Researcher: The target is the DCDC2 protein from Branchiostoma.

Target sequence: MSSLQAAQAVRTVHIHKNGDKFQDPKKFVVNQRQCPDMDTFLDEVTKKMGPTSRGPLRRIHTPNTGHQVPHLQDLQPGQHYVAAGNERFEKMK

Starting nanobody, numbered sequentially along its chain: QVQLVESGGGLVQAGGSLRLSCAASGFTFNVLGMYWYRQAPGKEREWVAAIIKKSGTLRYADSVKGRFTISRDNAKNTVYLQMNSLKPEDTAVYYCNVDERLPNGYVEDYWGQGTQVTVSA

Modeller: All the structures and binding outcomes here are computed predictions, not measurements.

Researcher: Binder R101, in CDR3, lies against target M38 and D39, forming a salt bridge with D39 and a hydrogen bond to the P70 backbone. Is R101L a gain or a loss for binding?

Modeller: A large predicted loss, so the starting design remains the running best. The variant cannot be placed on the target with confidence. Leucine has no charge to pair with target D39, which probably explains the damage.

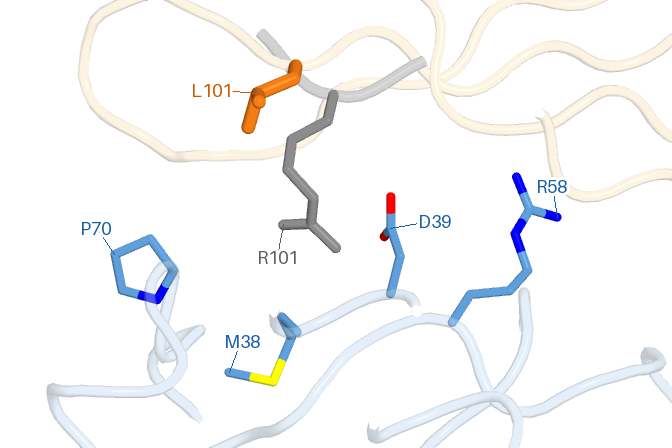
Binder R101L is shown with target M38, D39, R58 and P70, with the old side chain gray, the new one orange and target residues blue. Throughout, dashed lines are the polar contacts of just the one model drawn; the discussion ignores those that don't recur across predictions.

Researcher: Binder Y35, in CDR1, rests on target P56 and R58. What happens to binding with Y35P?

Modeller: It is predicted to weaken, so tyrosine stays. Proline makes no lasting contact, and binder R59 leaves target T46. The interface likely misses the aromatic ring, and proline may also distort the backbone.

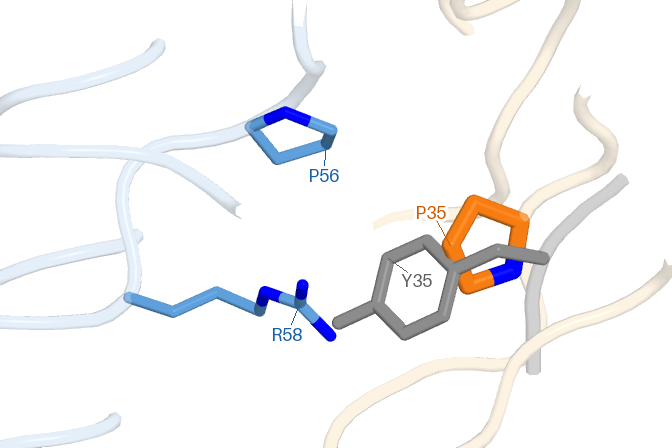
Binder Y35P is shown with target P56 and R58.

Researcher: Binder K53, in CDR2, has no stable contact, while N104, in CDR3, grazes target P70 and H71. Should K53V/N104S bind worse than the running best?

Modeller: No, it should bind better, and it becomes the running best. Binder V53 still has no partner, but the S104 backbone hydrogen-bonds to target H71. Binder D99 and D109 gain contacts with target N86, while some contacts elsewhere lapse. Serine may help CDR3 settle, though neither mutation can be credited separately.

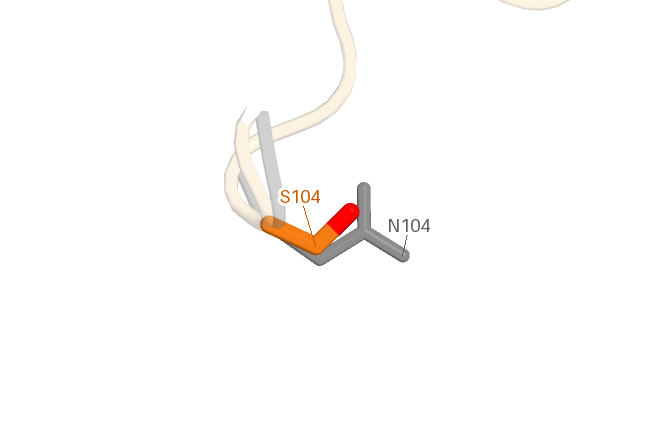
Binder N104S is shown in close-up.

Researcher: Binder V107, in CDR3, leans on target R59, and its backbone hydrogen-bonds to target Q68. Say what V107P does to the interaction.

Modeller: Nothing notable; the modelled interaction holds, and valine stays. Proline still meets target R59 but, lacking a backbone NH, loses the bond to Q68. New polar contacts with target R58 and D43 may compensate.

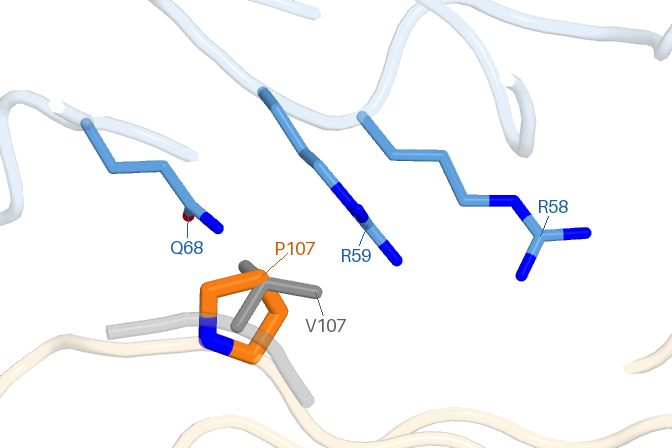
Binder V107P is shown with target R58, R59 and Q68.

Researcher: Binder A50, in CDR2, sits against target P56, and G105, in CDR3, skims target Q68, P70 and H71. Would you expect A50L/G105R to loosen the binder's hold?

Modeller: Yes, the predicted hold loosens greatly, and neither mutation is kept. No reliable bound arrangement emerges. Both small residues become bulky, so crowding is plausible at either site.

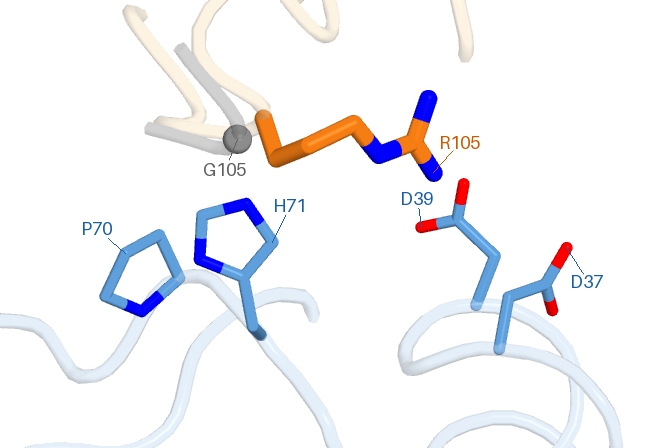
Binder G105R is shown with target D37, D39, P70 and H71.

Researcher: Y35R/G105N replaces the binder's ring on target P56 and R58, along with that same glycine. Is it a gain or a loss?

Modeller: A large computed loss, again with no dependable placement, so the running best stands. Arginine might be repelled by target R58, or the loop might need glycine's flexibility.

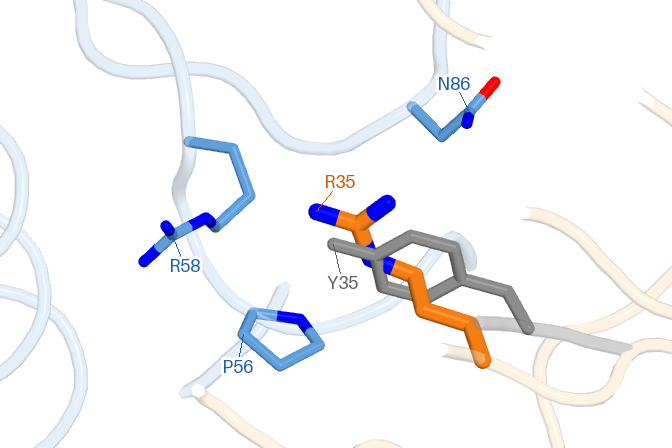
Binder Y35R is shown with target P56, R58 and N86.

Researcher: Binder R59, in CDR2, now only brushes target T46, P51 and P56, while D99, in CDR3, touches and hydrogen-bonds to target N86. What happens if we go with R59G/D99I?

Modeller: Predicted binding gets much weaker, and the variant is dropped. Binder G59 holds no contact, and I99 lies against target R58. Removing an acid beside that arginine may be costly, but so may losing the long CDR2 side chain.

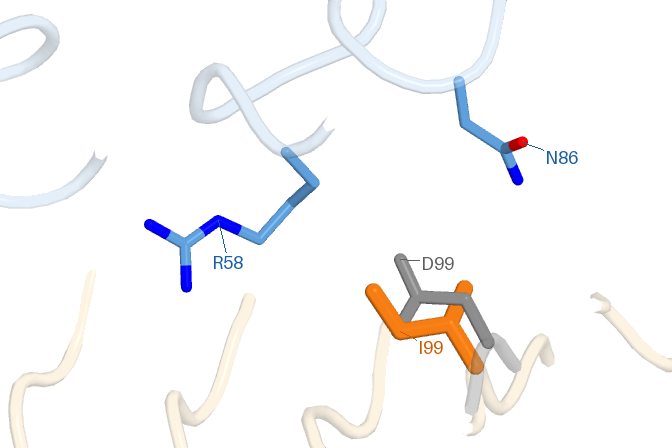
Binder D99I is shown with target R58 and N86.

Researcher: Beside the lightly touching G105, binder Y106 rests on target Q68 and P70. Should G105R/Y106K bind worse than the running best?

Modeller: Yes, it is expected to bind far worse, so both original residues stay. Binder R105 reaches target P70 and H71, while K106 keeps only Q68. Losing the ring against proline or the glycine's flexibility could outweigh the added contacts.

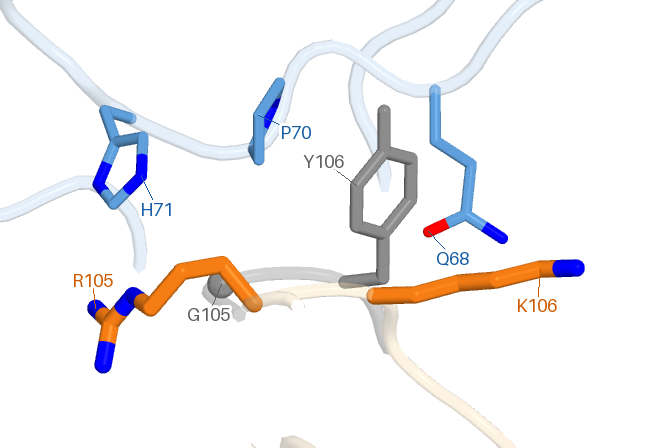
Binder G105R/Y106K is shown with target Q68, P70 and H71.

Researcher: Binder S104 bonds to target H71 through its backbone, and Y106 covers target Q68 and P70. Say what S104R/Y106F does to the interaction.

Modeller: The predicted interaction holds, leaving the running best unchanged. Binder R104 only grazes target P70 and H71, while F106 keeps both of tyrosine's contacts. That suggests the ring matters more than its hydroxyl.

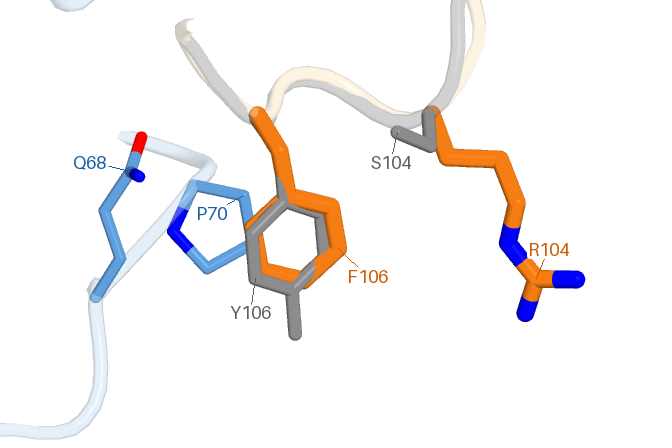
Binder S104R/Y106F is shown with target Q68 and P70.

Researcher: Binder D109, in CDR3, forms a salt bridge with target R59 and touches N86, while binder Y35 meets target P56 and R58. Would you expect Y35K/D109S to loosen the hold?

Modeller: Yes, it loosens in the prediction, so neither is carried forward. Binder K35 only skims target P56 and N86, and S109 loses the salt bridge and scarcely reaches N86. The missing ring and a more positive surface facing target arginines could both contribute.

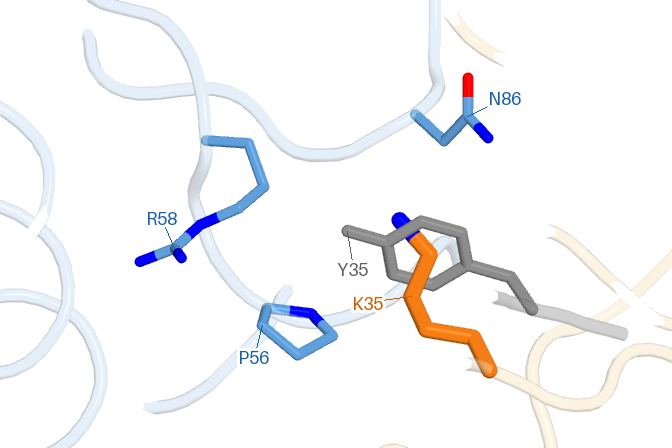
Binder Y35K is shown with target P56, R58 and N86.

Researcher: Binder R101 now touches target M38, pairs with D39 and bonds to the R58 backbone, while binder S104 bonds to target H71. Is R101K/S104K a gain or a loss?

Modeller: Seemingly neither; it is a predicted wash, and the running best stays. Binder K101 retains just the salt bridge to target D39, and K104 keeps the backbone bond. Set beside R101L, this suggests positive charge is the main need at position 101.

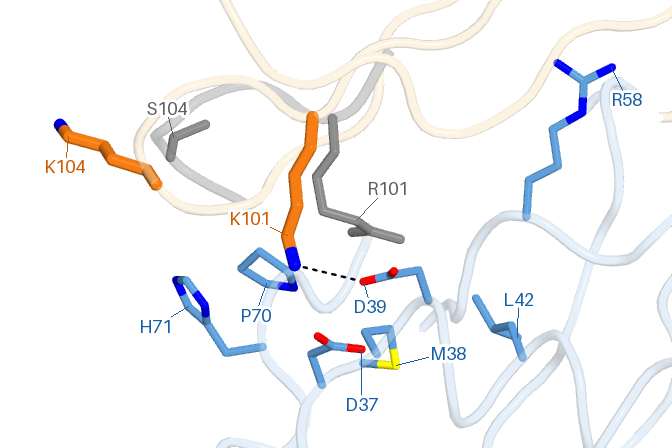
Binder R101K/S104K is shown with target residues including M38, D39, R58 and H71.

Researcher: Binder D99 bonds to target N86, and V107 contacts target R59 and Q68. Say what D99N/V107R does to the interaction.

Modeller: It sharply loosens the modelled interaction and is set aside. Binder N99 lies against target R58, while R107 touches target M38 and Q68, pairs with D39 and bonds to the R58 backbone. Those plentiful contacts do not explain the result, though, as in R59G/D99I, the acid at 99 is gone.

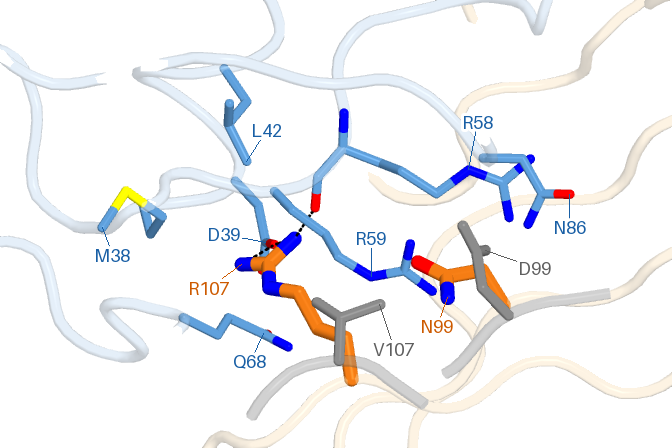
Binder D99N/V107R is shown with target residues including M38, D39, R58, Q68 and N86.

Researcher: Binder L32, in CDR1, just reaches target D39, and S55, in CDR2, has no regular partner. Should L32F/S55T bind worse than the running best?

Modeller: No, it should bind better, and both mutations are carried forward. Binder F32 fits against target D39, L42 and R58, while T55 touches and hydrogen-bonds to target D43. The ring may fill spare room and threonine may position its hydroxyl more firmly, but their shares cannot be separated.

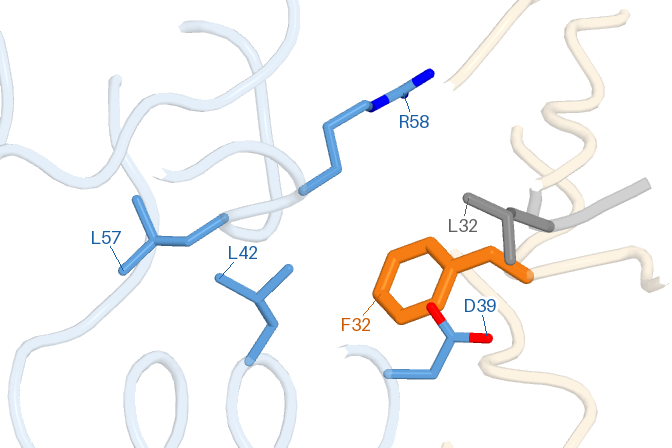
Binder L32F is shown with target D39, L42, L57 and R58.

Researcher: Binder V107 now makes only glancing contact with target R58, R59 and Q68. Would you expect V107L to loosen the hold?

Modeller: No, it tightens the predicted hold and gives a new running best. Binder L107 presses against target R58, while binder D99 stops packing there. The longer side chain probably reaches the arginine's nonpolar stem better.

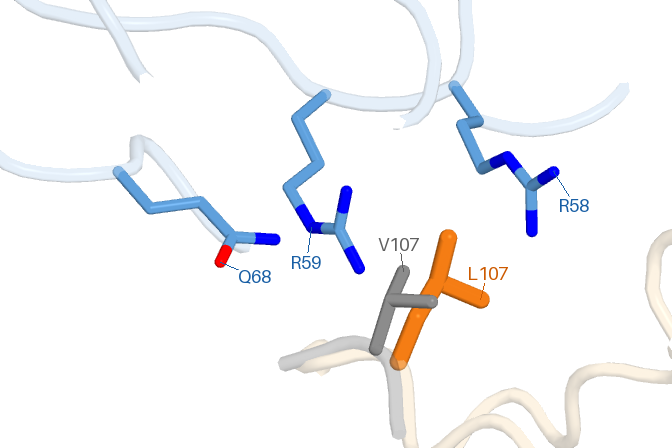
Binder V107L is shown with target R58, R59 and Q68.

Researcher: Binder F32 meets target D39, L42 and R58, and D99 now forms a salt bridge with that R58. What happens to binding with F32Y/D99E?

Modeller: Computed binding gets weaker, so neither is kept. Binder Y32 loses target L42, although E99 pairs with both target R58 and R59. The hydroxyl may suit the nonpolar spot poorly, or glutamate may be too long to fit comfortably.

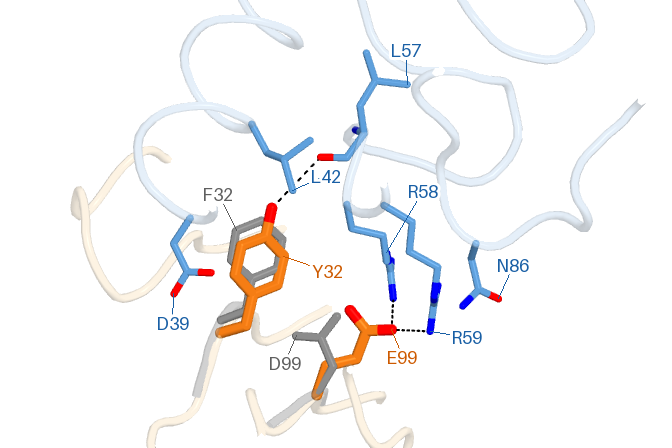
Binder F32Y/D99E is shown with target residues including D39, L42, R58 and R59.

Researcher: In CDR2, binder I52 lies against target D43 and P56, and T57 touches and hydrogen-bonds to that D43. Is I52L/T57S a gain or a loss?

Modeller: Neither, by the prediction, so the running best stands. Binder L52 keeps both contacts and S57 keeps the hydrogen bond, which probably explains the tolerance.

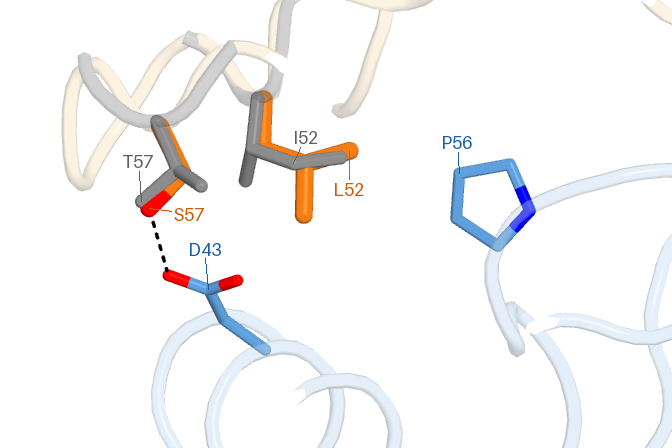
Binder I52L/T57S is shown with target D43 and P56.

Researcher: What happens with T57S alone, trimming the binder threonine that contacts target D43?

Modeller: Nothing really; predicted binding is roughly unchanged, and threonine stays. Serine loses the packing but retains the hydrogen bond, so the methyl group seems dispensable. This also suggests that I52L has little effect of its own.

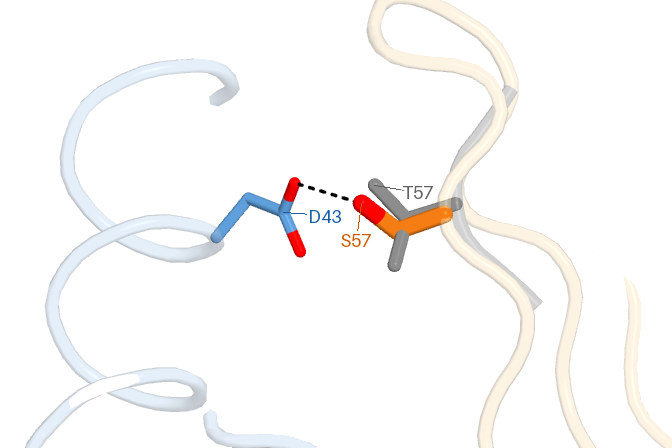
Binder T57S is shown with target D43.

Researcher: Which design is best overall?

Modeller: The one carrying L32F/K53V/S55T/N104S/V107L. It is predicted to bind far better than the start, with a confidently modelled interface.

Its sequence: QVQLVESGGGLVQAGGSLRLSCAASGFTFNVFGMYWYRQAPGKEREWVAAIIVKTGTLRYADSVKGRFTISRDNAKNTVYLQMNSLKPEDTAVYYCNVDERLPSGYLEDYWGQGTQVTVSA

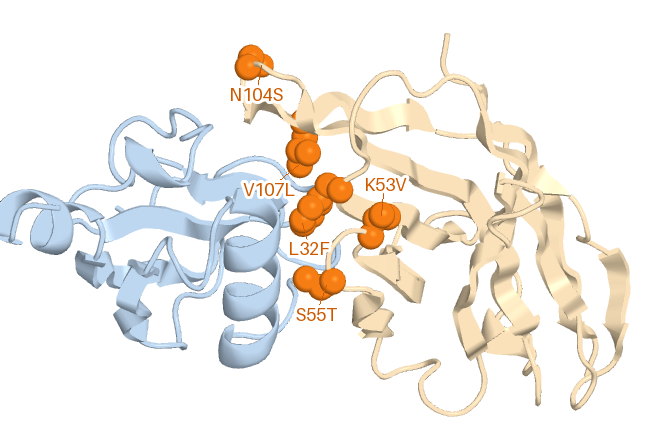
The final complex has the target in pale blue and the binder in pale orange, with side chains that differ from the start as orange spheres.

Researcher: What does this target want from a binder?

Modeller: The predictions favor matched charges: a positive side chain at binder 101 for target D39, aspartate at 99 for target R58, and hydroxyls at 55 and 57 for target D43. Around these they favor aromatic and nonpolar packing, with binder F32 on target L42 and R58, Y35 on P56 and R58, L107 on R58, and a ring at 106 on Q68 and P70.

Binder K54 and R59 add salt bridges to target D37 and D43. Framework residues Y37, E44, R45 and W47 hold the target loop around R54, though no variant tests them.

The predictions argue against leucine at binder 101 and proline at 35. Paired mutations also caution, less directly, against positive charge at 35, removing the acid at 99, and enlarging A50 or G105, even where a replacement makes more contacts.